A glutamine sits in the middle of a helical face on this target, an ankyrin from Actinomycetes, with leucines and charged side chains around it. An 88-residue minibinder lays two helices across that face. Every structure here is a computed model, and every effect on binding is judged from such models, not measured.

Target: MTNFAADRETLRALADEGNEKALDRLADLADELGDLDELNELLDEGCERAGRFLTRRAVAAGDLRELQRLHDAGAEEAGDELDRLLEPDD

Starting binder: SHKKLRKVERILENMRDHVLKVIEMVKGMPKEKRLRVLATYKKIIKLQVGDQEEYIKGVPPEDREIAKEKLEEFKEKFKKLVEEQEKA

Co-folded model of the target and the binder:
């Protein structure tokens, strides 16, 4: 019925034209498929939702280095999460 | 088009902005806690610097020296900021 490859191709064309909802939909599909390379590409294109998906994964893993990388790549929420984890709860 | 150089510049700007936030955060901590947080953060930043050093190898030759200079500038500023807080 629906072809994932054809759907992503259509969404990519719309995203290339500046459609922000298409970027968000691509991020949803990439997260569902576990396609981290695509999520990072979408983050580089300014997709905040892709950044949030990557940040959730890094938080779940406790991966402070990845949170720093994500912040540096433009995922502002990752920096907030990193700062929270850097501050020991003594 | 200088695309890779601009990416290095953007990443270093974000790194600098975050470093300034962490430095401000640690100013409010007792010294023992501040030193622990800075020790962890130095390790993280060292890894990020290493990633940028590797990325710069792929930057076109005409832009590579500029990218290296910006990275060294960041490293010197980071070192200075951290040392100031370690001594405070």
């Amino acid at each position: 019925m629906t072809n994932f490859a054809a759907d992503r191709e259509t969404l990519r064309a719309l995203a290339d034209e500046g459609n922000e909802k298409a970027l968000d939909r691509l991020a949803d599909l990439a997260d569902e498929l576990g396609d981290l390379d695509e999520l990072n590409e979408l983050l580089d294109e300014g997709c905040e939702r892709a950044g949030r998906f990557l940040t959730r994964r890094a938080v779940a893993a406790g991966d402070l280095r990845e949170l720093q990388r994500l912040h540096d790549a433009g995922a502002e929420e990752a920096g907030d999460e990193l700062d929270r984890l850097l501050e020991p709860d003594d | 088009s200088h695309k890779k150089l601009r990416k290095v510049e953007r990443i270093l700007e974000n790194m600098r902005d975050h470093v300034l936030k962490v430095i401000e955060m640690v100013k409010g901590m007792p010294k023992e806690k501040r030193l622990r947080v800075l020790a962890t953060y130095k390790k993280i930043i060292k890894l990020q610097v290493g990633d940028q050093e590797e990325y710069i190898k792929g930057v076109p030759p005409e832009d590579r020296e500029i990218a290296k200079e910006k990275l060294e500038e960041f490293k010197e500023k980071f070192k200075k900021l951290v040392e100031e807080q370690e001594k405070a």

The glutamine is the target's Q68. Below, edited residues belong to the binder and the residues they touch belong to the target. Each variant is compared with the parent sequence, the best design so far.

We begin on helix 2 with T40F, Y41H, L47E and D51Q. T40 and Y41 rest on target L86, Y41 hydrogen-bonds to Q68, L47 lies against R65, and D51 forms a salt bridge with it. Predicted binding goes down sharply. No reliable complex emerges, perhaps because both ends of the helix's contact surface change together. The parent sequence stays.

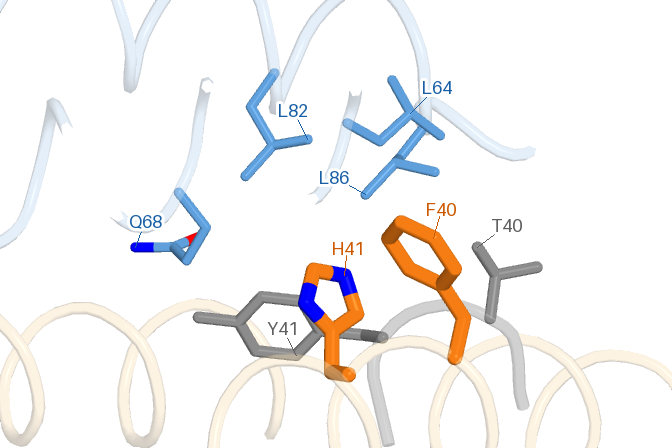
T40F and Y41H near target Q68 and L86, with old side chains gray, new ones orange and target residues blue. Throughout, dashed lines are the polar contacts of just the one model drawn; the discussion ignores those that don't recur across predictions.

Next come H18Y, M25R, V37F and L47Y. On helix 1, H18 hydrogen-bonds to Q68 and D83, and M25 grazes D83, L86 and E87; V37 meets L86 and P88, and L47 meets R65. What these edits do is greatly reduce predicted binding. The model cannot place this variant, possibly because of the added bulk, and it is dropped.

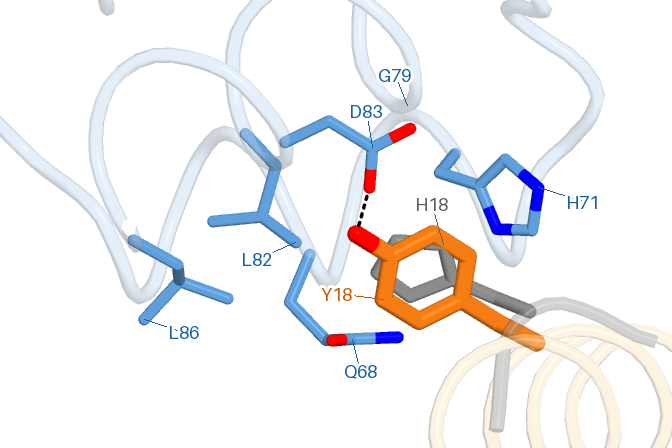
H18Y among target Q68, H71, L82 and D83.

Consider I11D, V22A, R36Q and Y41R. I11 brushes D72, V22 brushes D83 and L86, R36 pairs with D90, and Y41 bonds to Q68. With these built in, the target is expected to find a far looser partner. There is no dependable structure, though an aspartate beside D72 could be repelled. We keep the parent sequence.

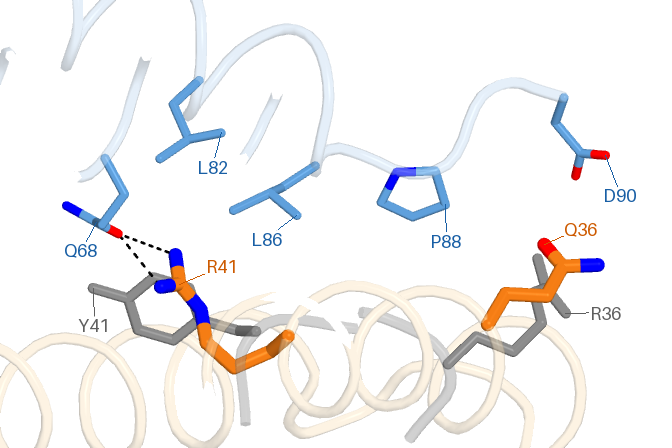
Y41R and R36Q near target Q68, L86 and D90.

K33F, I44Q and Q48H alter a lysine against P88, an isoleucine against L64 and Q68, and a hydrogen-bond partner of D72. The predicted verdict is a large loss, so none is kept. The docking is uncertain; a polar group against greasy L64 is one plausible cost.

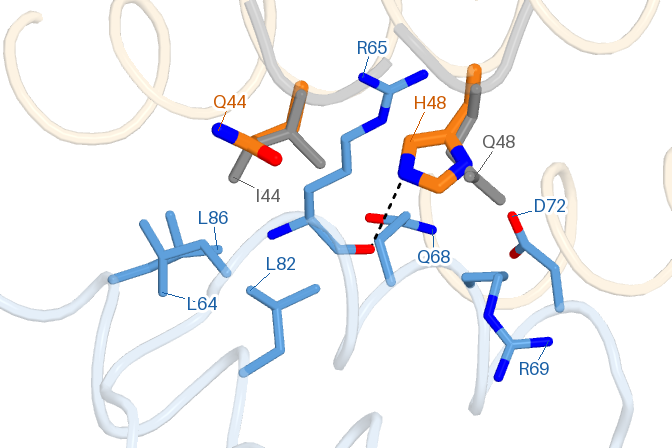
Q48H and I44Q near target L64, Q68 and D72.

R36F, L47I and Q48M change the residues meeting D90, R65 and D72, respectively. Computed binding goes up. F36 lies on P88, I47 stays on R65, and M48 spreads across R65, Q68 and R69. Broader nonpolar contact probably outweighs the lost polar bonds. This becomes the parent sequence.

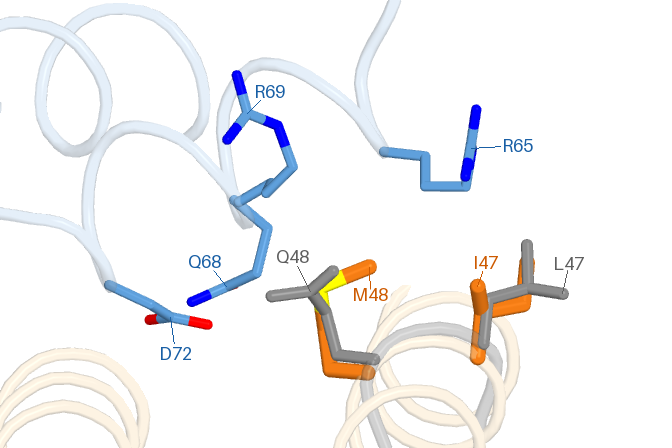
Q48M and L47I beside target R65, Q68, R69 and D72.

Take I11N, H18Y, V37W and Y41H. I11 skims D72, H18 and Y41 both bond to Q68, and V37 touches L86. Their effect is to cut predicted binding severely, and they are discarded. No trustworthy pose results, perhaps because both hydrogen-bond partners of Q68 are replaced at once.

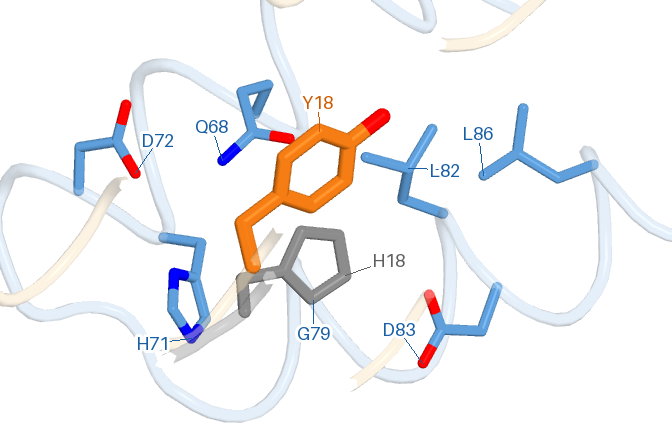
H18Y overlaid on the parent pose, near target Q68, H71 and D83.

In R10L, K21Y, Y41M and D51E, the old R10 bonds to the A73 backbone and Y41 to Q68, while K21 and D51 only graze D83 and R65. The target should find this a much weaker partner, by prediction. The complex is unresolved, but leucine and methionine cannot reproduce those side-chain hydrogen bonds. The parent sequence stands.

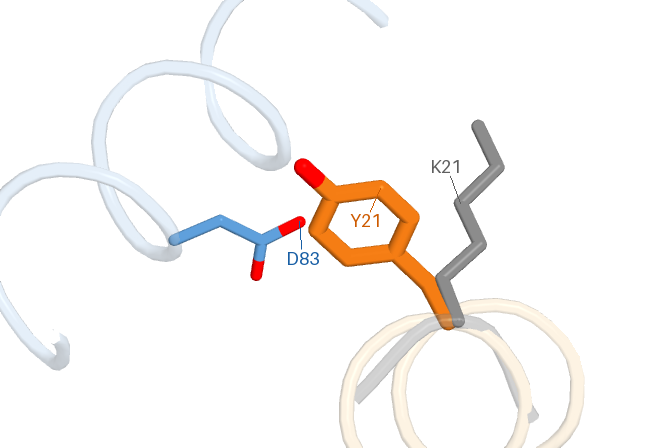
K21Y overlaid on the parent pose, beside target D83.

Now try H18Y, K21R, F36R and M48R. H18 sits among Q68, H71, G79, L82 and D83, K21 skims D83, F36 covers P88, and M48 spans R65 to R69. The computed verdict is a gain. Y18 extends to L86 and bonds to both the side chain and backbone of D83. R21 forms salt bridges with D80 and D83, R48 forms one with D72, and R36 hardly reaches D90. Matching the target's acidic patches likely helps, although the credit is shared. All four edits carry forward.

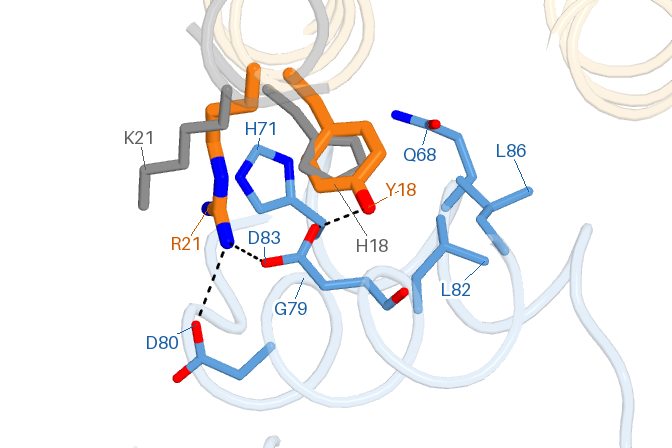
H18Y and K21R with target H71, D80, D83 and L86.

K7L and M29K replace a salt bridge to D44 and a loop contact with E87. Modelled binding goes down. L7 finds no lasting partner, and K29 settles on P88 without pairing with E87. Losing the D44 bridge is a likely cost, and neither edit is retained.

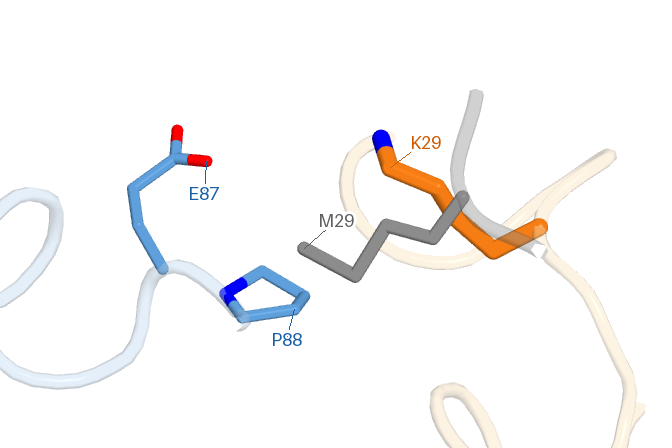
M29K near target E87 and P88.

With I47L and D51E, we change an isoleucine lying on R65 and an aspartate that now has no stable contact. What the pair does is boost predicted binding. L47 still touches R65, and E51 both leans on that arginine and forms a salt bridge with it. Glutamate's extra carbon probably supplies the reach. This is the new parent sequence.

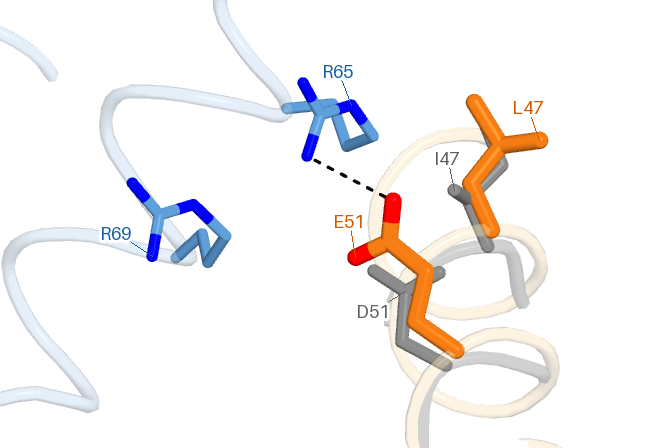
I47L and D51E beside target R65 and R69.

N14G and L47H replace an asparagine bonded to the D72 backbone and the leucine on R65. The target is predicted to find this a far looser partner. G14 scarcely reaches H71 and D72, and although H47 still meets R65, binder R48 and E51 lose hold of it. Both patches seem to suffer, and glycine may also destabilize helix 1. We set the variant aside.

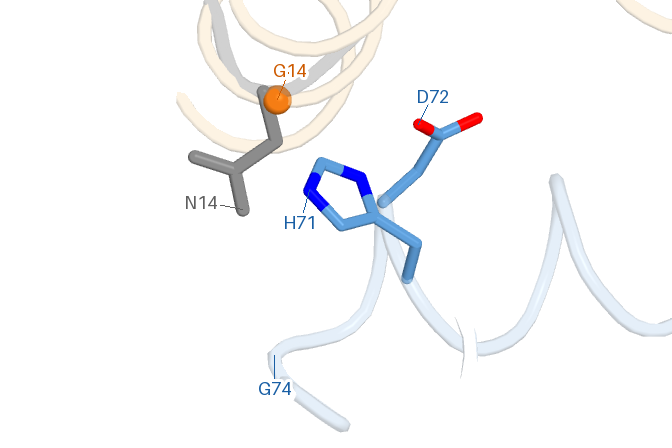
N14G near target H71, D72 and G74.

K33V and R48Y swap out the lysine on P88 and the arginine bridging to D72. The modelled verdict is a heavy loss, with no credible complex. A rigid ring may fit poorly where flexible chains have lain along R65, Q68 and R69. The parent sequence holds.

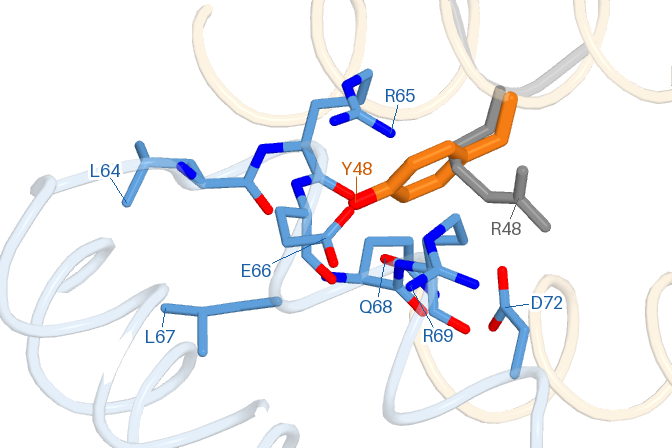
R48Y overlaid on the parent pose, near target R65, Q68, R69 and D72.

For N14R, Y18H, Y41M and L47M, the old residues bond to D72, D83 and Q68 and lie on R65, in that order. Expected binding falls steeply, and the variant is dropped. Without a settled pose, we can only suspect that too many hydrogen bonds are disturbed.

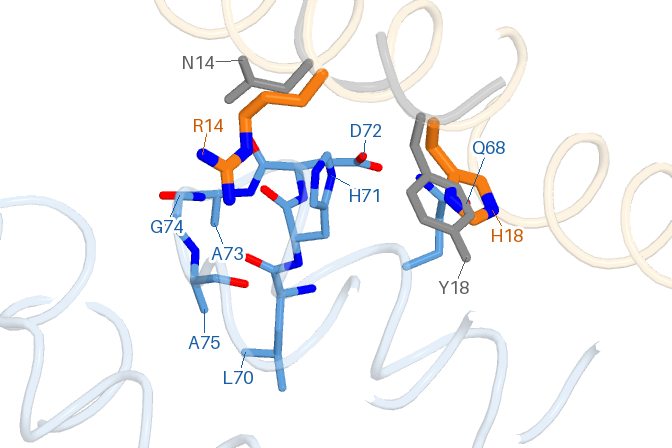
Y18H and N14R overlaid on the parent pose, near target Q68, H71 and D72.

Turn to M15R, Y18H, M25R and K27R. M15 touches D72, Y18 spans Q68 to L86, M25 touches D83 and E87, and K27 has no regular partner. Together they leave predicted binding about as it was. R15 pairs with D72 and R25 with E87, while R27 stays free. H18 covers less surface but bonds to Q68 and D83. The new salt bridges may offset the smaller ring, and the parent sequence remains.

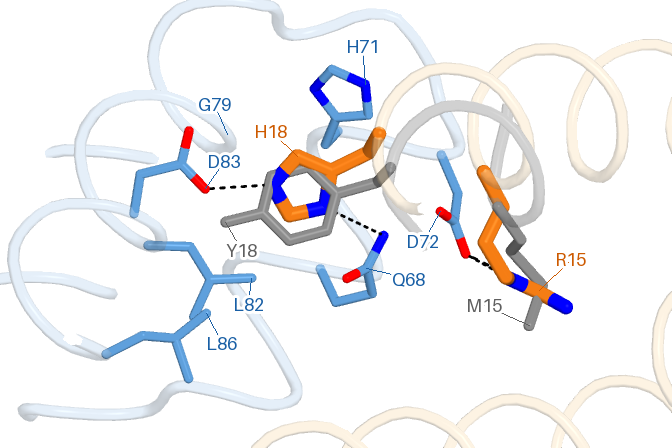
Y18H and M15R with target Q68, D72 and D83.

Y18H, T40I, Y41M and Y55F alter the tyrosines bonded to D83 and Q68, a threonine grazing L64 and L86, and a tyrosine with no consistent contact. The model makes this a much looser partner, with no convincing placement, so it is not kept. Since histidine has been tolerated at 18, Y41M is a likelier suspect.

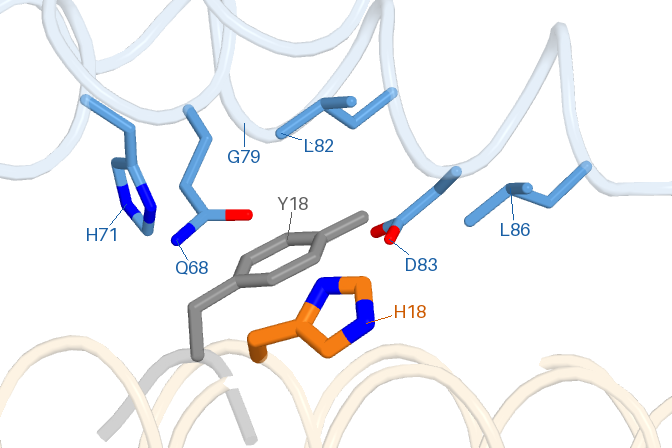
Y18H among target Q68, H71, L82 and D83.

K33Y, Y41F and I44T change the residues on P88, on Q68 and L86, and on L64 and Q68. The predicted verdict is a large loss, and the parent sequence stays. No firm structure results, but phenylalanine lacks the hydroxyl that bonds to Q68, and threonine offers L64 less nonpolar surface.

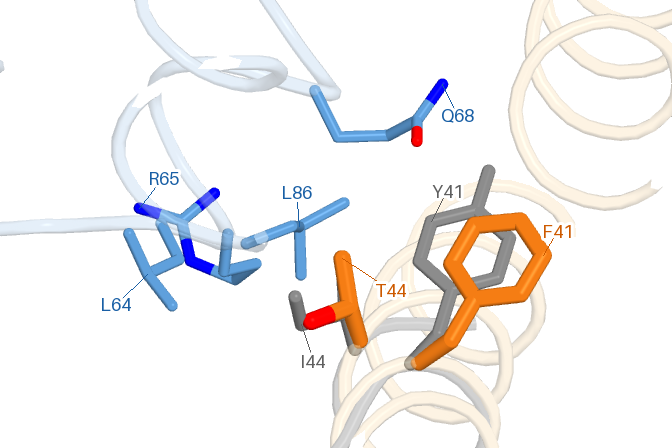
I44T and Y41F overlaid on the parent pose, near target L64, Q68 and L86.

In M15K, T40L and R48E, the old M15 rests on D72, T40 skims L64 and L86, and R48 bridges to D72. Computed binding goes down. K15 pairs with D72 and L40 contacts both leucines. E48 pairs with R65 but also sits near the negative D72, a repulsion that may outweigh those additions. These edits are not adopted.

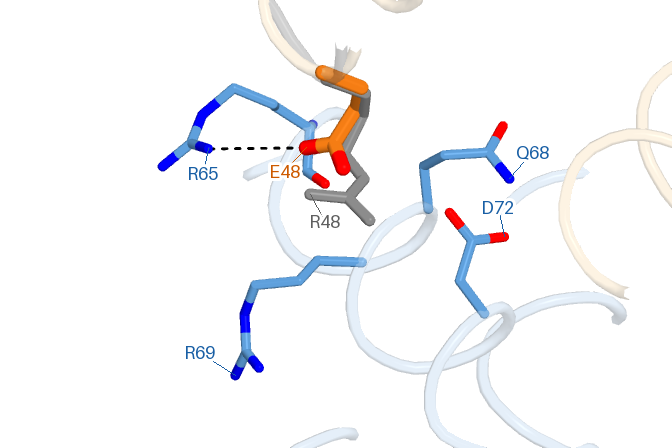
R48E among target R65, Q68, R69 and D72.

The best design overall differs from the start by H18Y, K21R, Q48R and D51E. Its complex is modelled with confidence, and it is predicted to bind far better than the starting binder.

Final binder: SHKKLRKVERILENMRDYVLRVIEMVKGMPKEKRLRVLATYKKIIKLRVGEQEEYIKGVPPEDREIAKEKLEEFKEKFKKLVEEQEKA

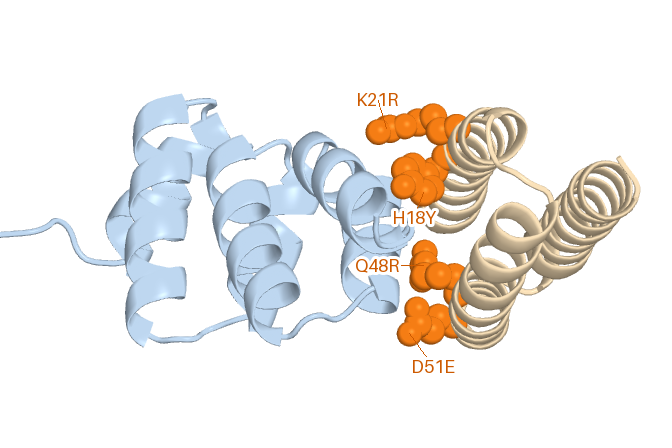
The final complex, with the target pale blue, the binder pale orange and changed side chains as orange spheres.

The predictions favor a binder that surrounds target Q68 and matches the charges on either side. At the center, keep binder Y41 bonded to Q68 and I44 against L64. Every variant altering either fares far worse, though always with other edits present. Position 18 suits a ring that can hydrogen-bond to D83, with tyrosine covering more surface than histidine, and N14 holds the D72 backbone.

Around that center, the models favor K7 for target D44, R21 for D80 and D83, and a long, flexible chain at 48, ideally arginine for D72. Target R65 is best served by an aliphatic residue at 47 and glutamate at 51. They argue against acids near D72, rings at 48, glycine at 14, and giving up the hydrogen bond from Y41.